The target is an MGMT family protein from the DPANN group: MAFNEKIWELCKKIPRGRVMTYKLLAEAAGTKAYRAVGNAMNKNPNGLLVCGYGKDMVPCHRVVDSSGHLRGFAHGLNAKARLLRMEGIGIKEDRVVNFKMVTYRFTRKLRKK

The starting binder is a nanobody, numbered sequentially along its chain: QVQLVESGGGMVQPGGSLRLSCAASGFTFRNYFMSWVRRAPGKGPEWVSTIFDDGSGTYYADSVKGRFTISRDNAKNTLYLQMNSLKPEDTALYYCARISYDPSTREPRQHWGQGTQVTVSS

Folding the sequences together gives this model.
């Protein structure tokens, strides 16, 4: 599986109403290439604004930096904030409100087997 | 029942302009994000633009950015696409779509209309 596709598949697992960080997503992918993860998010062909909700949607709007700052989005930070607010996540001055409470971590995959 | 009816297409020379309309009925239009999608001859659907339910944000595919403007009139239940500086590659059947909020949907961009044809040729 190509790197971007691996990142997009992991991103799909972030639930509505939660966020993940670039660092956590990179760690789940077994890499410390945080910039490459950010580039993968920008190249996402199936974002919410493009394809709507559904099984193929990759929720790149749910990925923020480790301080809870929105940082970047292919369609701009106003769009990112609006999408997060629509999903019940508070945003103030480009930062996730209650960041620790809404941060999602993958369940260790061996725990489910 | 939900209806979306597109109009305003036609034939135009390169560099010309057209304004598309999409009349919506059968649902609370102001509560939904809306999109324009196009299908060129022999090709699959291509996303063109999305507008927020209240009109506060507009977003465009790179291929149309700076040339097309999406807008809406929630009092008239109408979506618009102003297309300027048209190019032959803009030739397509254009239709509007309602964005589903159901994460389990098989059709996240919901459409009901026949579309309106835009043809750009010299």
């Amino acid at each position: 599986m190509a790197f971007n596709e691996k990142i997009w598949e992991l991103c799909k697992k972030i639930p509505r109403g939660r966020v993940m960080t670039y660092k956590l997503l990179a760690e789940a992918a077994g890499t410390k290439a945080y910039r490459a993860v950010g580039n993968a998010m920008n190249k996402n062909p199936n974002g919410l604004l493009v394809c709507g909700y559904g099984k193929d949607m990759v929720p790149c709007h749910r990925v923020v930096d480790s301080s809870g700052h929105l940082r970047g989005f292919a369609h701009g930070l106003n769009a990112k904030a609006r999408l997060l607010r629509m999903e019940g996540i508070g945003i103030k001055e480009d930062r996730v409100v209650n960041f620790k409470m809404v941060t999602y971590r993958f369940t260790r995959k061996l725990r489910k087997k | 029942q939900v209806q979306l009816v597109e109009s305003g297409g036609g034939m135009v020379q390169p560099g010309g302009s057209l304004r598309l309309s999409c009349a919506a009925s059968g649902f609370t239009f102001r509560n939904y994000f809306m999109s324009w999608v196009r299908r060129a001859p022999g090709k699959g659907p291509e996303w063109v633009s999305t507008i927020f339910d209240d009109g506060s944000g507009t977003y465009y595919a790179d291929s149309v950015k700076g040339r097309f403007t999406i807008s809406r009139d929630n009092a008239k239940n109408t979506l618009y696409l102003q297309m300027n500086s048209l190019k032959p590659e803009d030739t397509a059947l254009y239709y509007c779509a309602r964005i589903s909020y159901d994460p389990s949907t098989r059709e996240p961009r919901q459409h009901w209309g026949q579309g309106t044809q835009v043809t750009v040729s010299s």

All structures and all effects of sequence changes here are inferred from computer predictions, not measured.

## Position 109

What happens to binding if we swap the binder's arginine 109 to glutamine? It is predicted to get weaker, so the starting design remains the reference, the best design so far.

In the CDR3 loop, Arg109 hydrogen-bonds to the backbone of target Val50 and rests against target Cys51. Shorter, uncharged glutamine may not reach as well, but the variant has no reliable pose to confirm this.

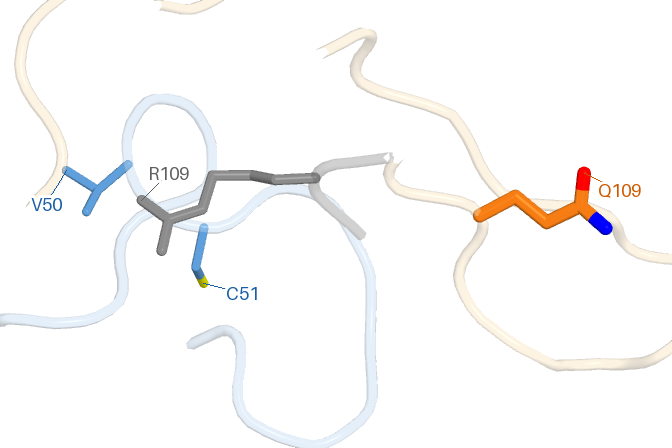
Arginine 109 (gray) to glutamine (orange), laid onto the earlier pose beside target Val50 and Cys51 (blue). These views use one predicted model apiece and draw its polar contacts as dashes; only those that persist from model to model count as bonds in the text.

## Positions 53, 59 and 105

Should we expect to keep, gain or lose binding with aspartate 53 to proline, tyrosine 59 to glutamine and threonine 105 to tyrosine? We should expect to lose some.

In CDR2, Asp53 forms a salt bridge with target Arg82, while Tyr59 covers target Leu49, His75 and Ala79. Thr105 in CDR3 only grazes the target. Losing the charge or the ring could matter, but the variant's placement is uncertain and the swaps cannot be separated.

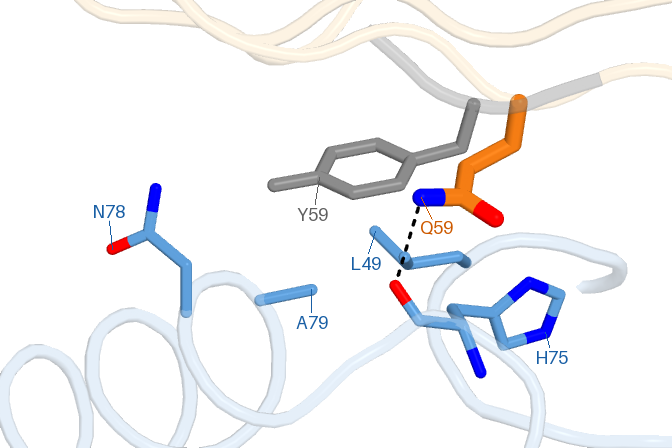
Tyrosine 59 to glutamine, near target Leu49, His75, Asn78 and Ala79.

## Position 59

Does tyrosine 59 to arginine undermine what the reference already does well? Yes, predicted binding falls sharply.

A flexible, positively charged side chain replaces the ring lying on target Leu49, His75 and Ala79, and no dependable pose emerges. This largely nonpolar patch probably accommodates charge poorly.

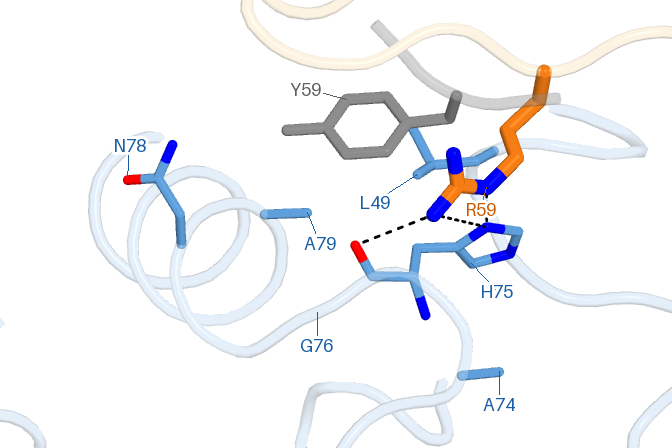
Tyrosine 59 to arginine, with target residues including Leu49, His75 and Ala79.

## Positions 101 and 109

With tyrosine 101 to phenylalanine and arginine 109 to glutamine, does the variant bind less or more tightly than the reference? About equally, by prediction, and neither swap is kept.

Phe101 in CDR3 meets target Met86 as tyrosine does, so that contact seems not to need the hydroxyl. Gln109 loses arginine's contacts and only brushes target Tyr53, but binder Gln110 gains a hydrogen bond to the backbone of target Cys51. That may explain why Gln109 is tolerated here.

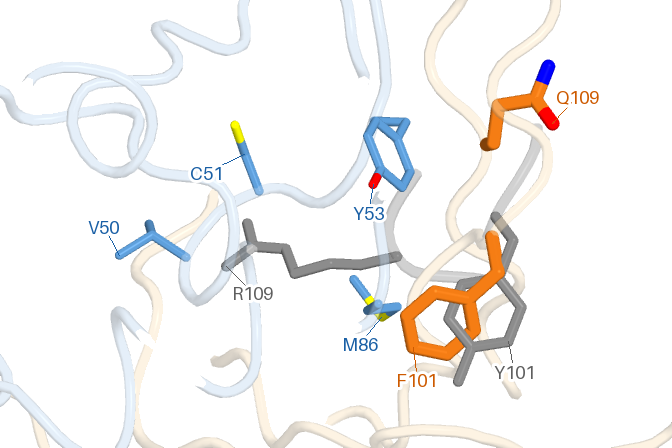
Tyrosine 101 to phenylalanine and arginine 109 to glutamine, near target Val50, Cys51, Tyr53 and Met86.

## Positions 33, 52 and 102

After phenylalanine 33 to tryptophan, phenylalanine 52 to glycine and aspartate 102 to methionine, does binding go down? Yes, it is predicted to drop a long way.

Phe33 in CDR1 nestles against target Leu49, Arg82, Leu83 and Met86, and Phe52 in CDR2 against target Ala79 and Arg82. Binder Asp102 is peripheral. Enlarging one ring may crowd the interface while deleting the other leaves a hole, though no trustworthy structure shows either.

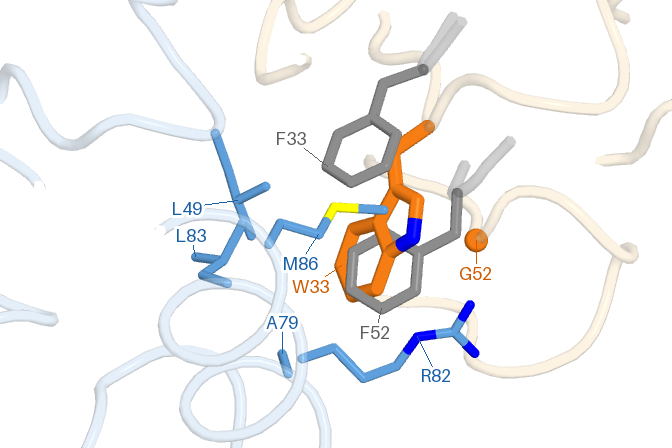
Phenylalanine 33 to tryptophan and phenylalanine 52 to glycine, near target Leu49, Ala79, Arg82, Leu83 and Met86.

## Positions 50, 53 and 101

Could threonine 50 to histidine, aspartate 53 to asparagine and tyrosine 101 to tryptophan boost binding? No, computed binding is greatly reduced.

Thr50 in CDR2 hydrogen-bonds to the backbone of target Leu49, where histidine may be too bulky. Neutral asparagine cannot keep the salt bridge to target Arg82, and tryptophan enlarges the ring beside target Met86. With the pose unresolved, no single swap takes the blame.

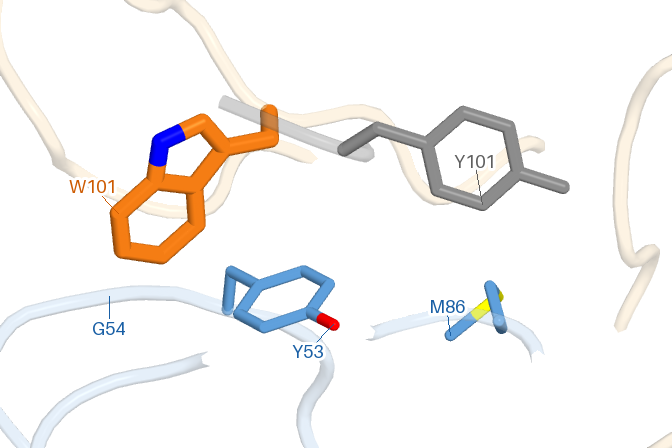
Tyrosine 101 to tryptophan, laid onto the earlier pose beside target Tyr53, Gly54 and Met86.

## Positions 35 and 59

What happens if we go with serine 35 to threonine and tyrosine 59 to valine? Predicted binding improves, and this variant becomes the reference.

Ser35 in CDR1 skims target Leu49, whereas Thr35 makes no lasting contact. Val59 holds target Leu49 and His75 but gives up Ala79, and binder Phe52 now also reaches target Leu49. Nonpolar valine plausibly suits this patch better than arginine, although either swap could supply the gain.

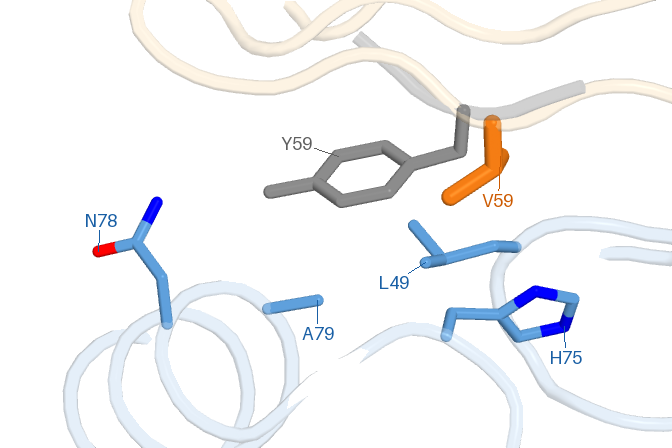
Tyrosine 59 to valine, near target Leu49, His75, Asn78 and Ala79.

## Positions 33 and 100

Is a variant with phenylalanine 33 to glutamine and serine 100 to isoleucine expected to keep, gain or lose binding? It is expected to lose a great deal.

Binder Phe33 sits against target Leu49, Leu83 and Met86, while Ser100 in CDR3 hardly meets target Tyr53. The variant cannot be placed reliably. Polar glutamine on that greasy surface is the natural suspect, but isoleucine may contribute.

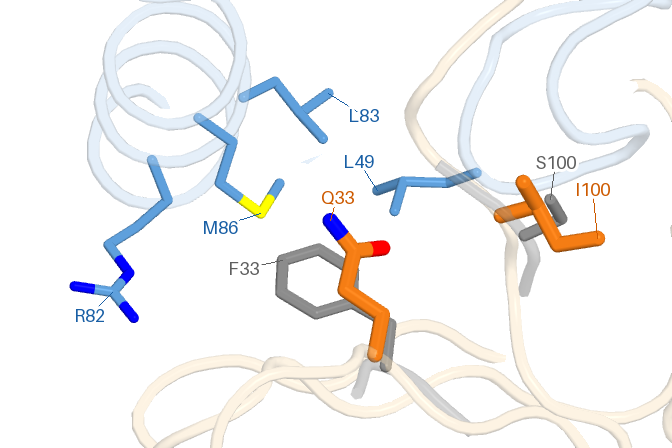
Phenylalanine 33 to glutamine and serine 100 to isoleucine, with target Leu49, Arg82, Leu83 and Met86.

## Positions 56 and 103

Do serine 56 to tryptophan and proline 103 to alanine undermine the reference? No, the variant keeps pace in the prediction, though it is not adopted.

Trp56 in CDR2 turns a glancing contact with target Asn78 into real packing. Ala103 in CDR3, like proline, stays at the fringe of target Arg16 and Tyr53. Added contact need not bring added benefit.

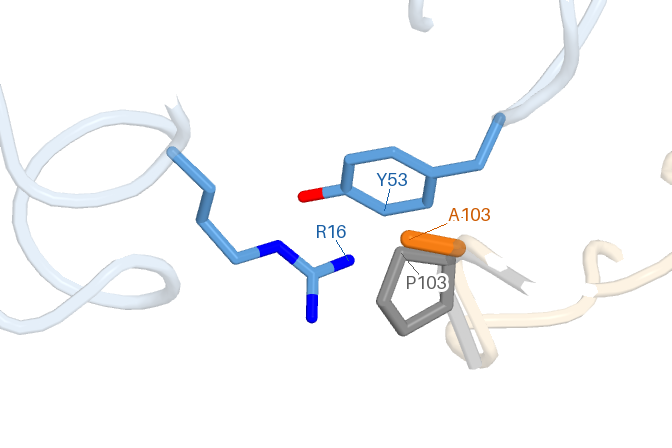
Proline 103 to alanine, near target Arg16 and Tyr53.

## Positions 56, 102 and 108

Do serine 56 to tyrosine, aspartate 102 to tyrosine and proline 108 to valine make binding looser or tighter? Modelled binding is about equal, and the reference stays.

Both new tyrosines only graze the target, and Val108 in CDR3 loses proline's hold on target Cys51, Gly52 and Tyr53. The pose shifts, and binder Trp47 and Arg109 lose their hydrogen bonds. In possible compensation, binder Ser100 forms a backbone-to-backbone hydrogen bond with target Tyr53, and binder Pro103 settles against target Arg16 and Tyr53.

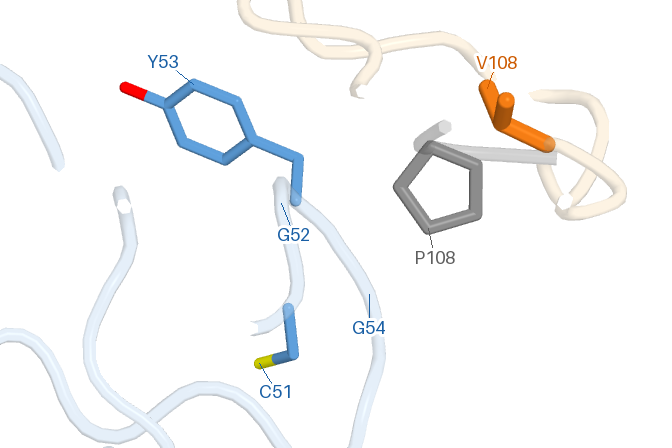
Proline 108 to valine, near target Cys51, Gly52, Tyr53 and Gly54.

## Positions 106, 107 and 109

Does binding fall after arginine 106 to glycine, glutamate 107 to threonine and arginine 109 to phenylalanine? Yes, it is predicted to fall.

Binder positions 106 and 107 have little contact before or after. Phe109 leans on target Val50, but its ring cannot donate arginine's hydrogen bond to that backbone. This may be the cost, though glycine could also loosen CDR3.

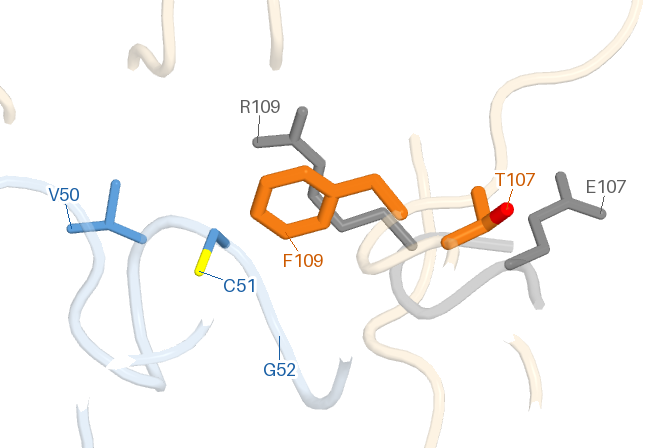
Arginine 109 to phenylalanine and glutamate 107 to threonine, with target Val50, Cys51 and Gly52.

## Position 101

Could tyrosine 101 to tryptophan boost binding on its own? No, predicted binding stays level, and tyrosine is retained.

In the reference, Tyr101 makes a backbone hydrogen bond to target Arg16 and lies against target Tyr53 and Met86. Trp101 keeps that packing and adds target Leu48 but loses the bond, apparently an even trade.

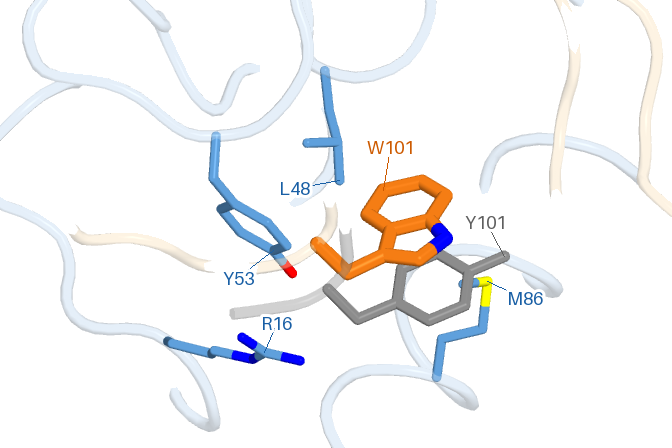
Tyrosine 101 to tryptophan, near target Arg16, Leu48, Tyr53 and Met86.

## Positions 52 and 59

What happens with phenylalanine 52 to leucine and valine 59 to tyrosine? Computed binding gets weaker.

Binder Phe52 presses on target Leu49, Ala79 and Arg82, whereas leucine only just reaches Leu49 and Arg82. Binder Tyr59 regains target Ala79. Elsewhere, binder Ile99 gains target Leu49 and binder Pro108 loses target Gly52. Losing the broad ring at 52 is a plausible cause, but it is not tested alone.

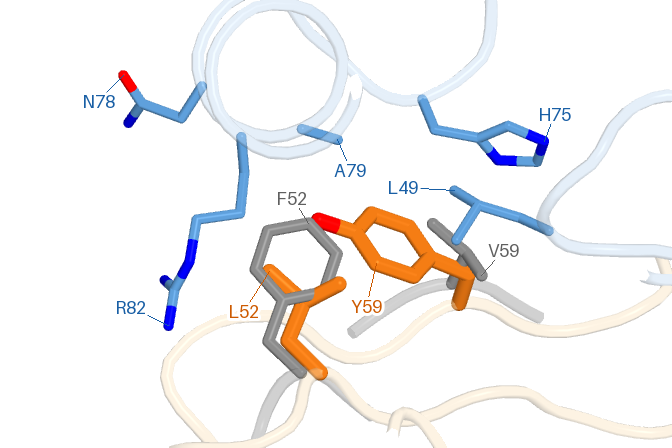
Valine 59 to tyrosine and phenylalanine 52 to leucine, with target residues including Leu49, His75, Ala79 and Arg82.

## Position 54

Would aspartate 54 to isoleucine keep, gain or lose binding? The prediction is a heavy loss.

Asp54 in CDR2 makes only marginal contact with target Arg82, and the variant has no convincing pose, so contacts do not explain a loss this large. Perhaps the negative charge attracts that arginine from a distance, or aspartate supports the loop's turn.

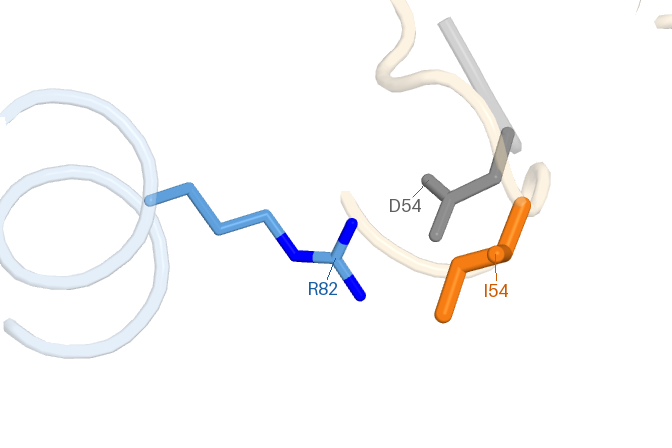
Aspartate 54 to isoleucine, near target Arg82.

## Positions 52 and 59 again

Do phenylalanine 52 to threonine and valine 59 to leucine undermine the reference? Yes, predicted binding suffers badly.

Small, polar threonine seems unlikely to cover target Leu49, Ala79 and Arg82 as the ring does. Leucine stays nonpolar but may fit target Leu49 and His75 differently from valine. No firm pose is available to check either idea.

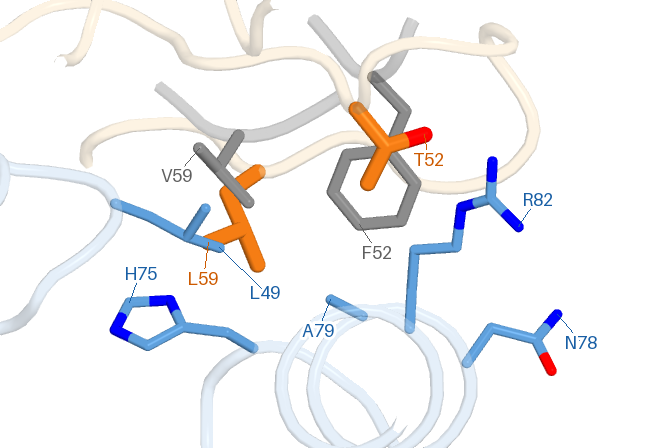
Phenylalanine 52 to threonine and valine 59 to leucine, with target residues including Leu49, His75, Ala79 and Arg82.

## Positions 53, 54 and 105

With aspartate 53 to tyrosine, aspartate 54 to tyrosine and threonine 105 to isoleucine, does the binder hold less or more tightly? Far less tightly, by prediction.

Both negative charges near target Arg82 disappear, including its salt-bridge partner, while binder Thr105 has only a faint contact with target Tyr53 to lose. The new arrangement is uncertain, but the result fits a need for acidic residues in CDR2.

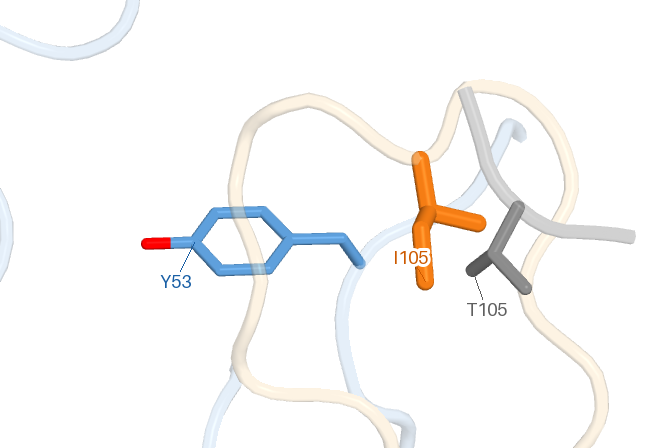
Threonine 105 to isoleucine, near target Tyr53.

## Position 101 again

After tyrosine 101 to methionine, does binding go down? No, it is predicted to go up, and Met101 joins the reference.

Methionine keeps the packing on target Tyr53 and Met86 without the hydrogen bond to target Arg16. Binder Pro103 gains contact with target Tyr53, while framework Trp47 loses its bond to the backbone of target Leu49. A flexible nonpolar chain may let CDR3 settle well enough to outweigh the lost bonds.

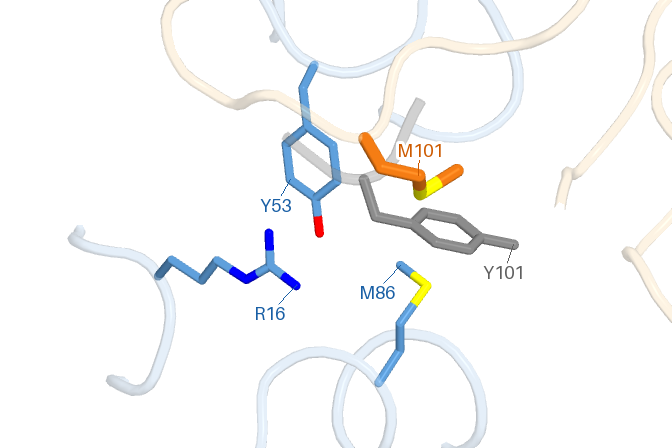
Tyrosine 101 to methionine, near target Arg16, Tyr53 and Met86.

## Positions 34, 59 and 101

Could methionine 34 to aspartate, valine 59 to tyrosine and methionine 101 to tryptophan boost binding? Yes, predicted binding rises, and all three swaps are kept.

Position 34 in CDR1 has no stable target contact either way. Binder Tyr59 recovers target Ala79, and Trp101 adds target Arg16 and Glu87 to Tyr53 and Met86. As the pose shifts, binder Phe33, Phe52 and Ile99 gain target Leu48, Leu83 and Tyr53 respectively, while binder Pro103, Pro108 and Arg109 shed contacts. Tryptophan alone merely matches tyrosine earlier, so the gain may depend on the combination.

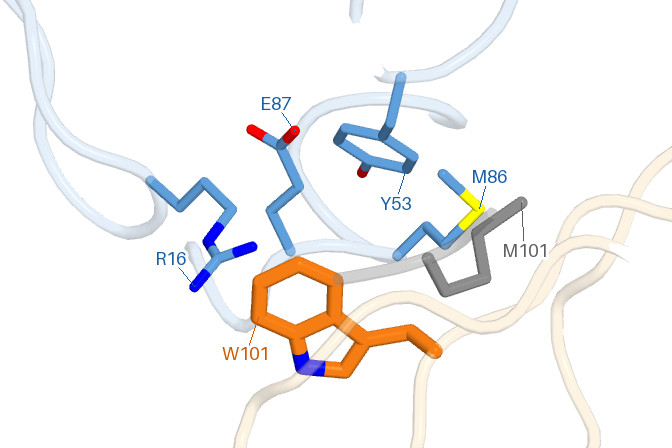
Methionine 101 to tryptophan, with the old binder laid onto the new pose beside target Arg16, Tyr53, Met86 and Glu87.

## What the target wants

That variant is the best design overall: QVQLVESGGGMVQPGGSLRLSCAASGFTFRNYFDTWVRRAPGKGPEWVSTIFDDGSGTYYADSVKGRFTISRDNAKNTLYLQMNSLKPEDTALYYCARISWDPSTREPRQHWGQGTQVTVSS

It differs from the start by methionine 34 to aspartate, serine 35 to threonine and tyrosine 101 to tryptophan. Its predicted binding is far better, with moderate confidence in the modelled interface.

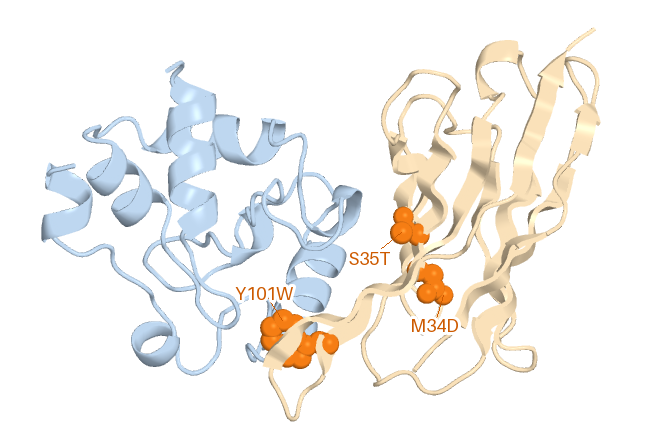
The final complex, with the target pale blue, the binder pale orange and side chains that differ from the start as orange spheres.

The predictions favor phenylalanines at binder positions 33 and 52, covering target Leu48, Leu49 and the helix bearing Ala79, Leu83 and Met86. Every variant replacing either fares worse, though always alongside other swaps. They also favor aspartates at binder 53 and 54, which both end up in salt bridges with target Arg82, joined by a hydrogen bond from binder Ser56. Binder Thr50 supplies a hydrogen bond to the backbone of target Leu49, and binder Trp47 covers target Val50 and His75.

Binder position 59 does well with tyrosine or valine. Position 101 suits a sizeable hydrophobic side chain against target Tyr53 and Met86, with methionine or tryptophan favored depending on context. The rest of CDR3 is more adaptable, ending with Ile99, Pro108 and Gln110 around target Tyr53.

In the binder, the predictions argue against arginine at 59, small or polar replacements for the central phenylalanines, removing the acidic pair, and giving up the hydrogen bond of Arg109 without compensating contacts.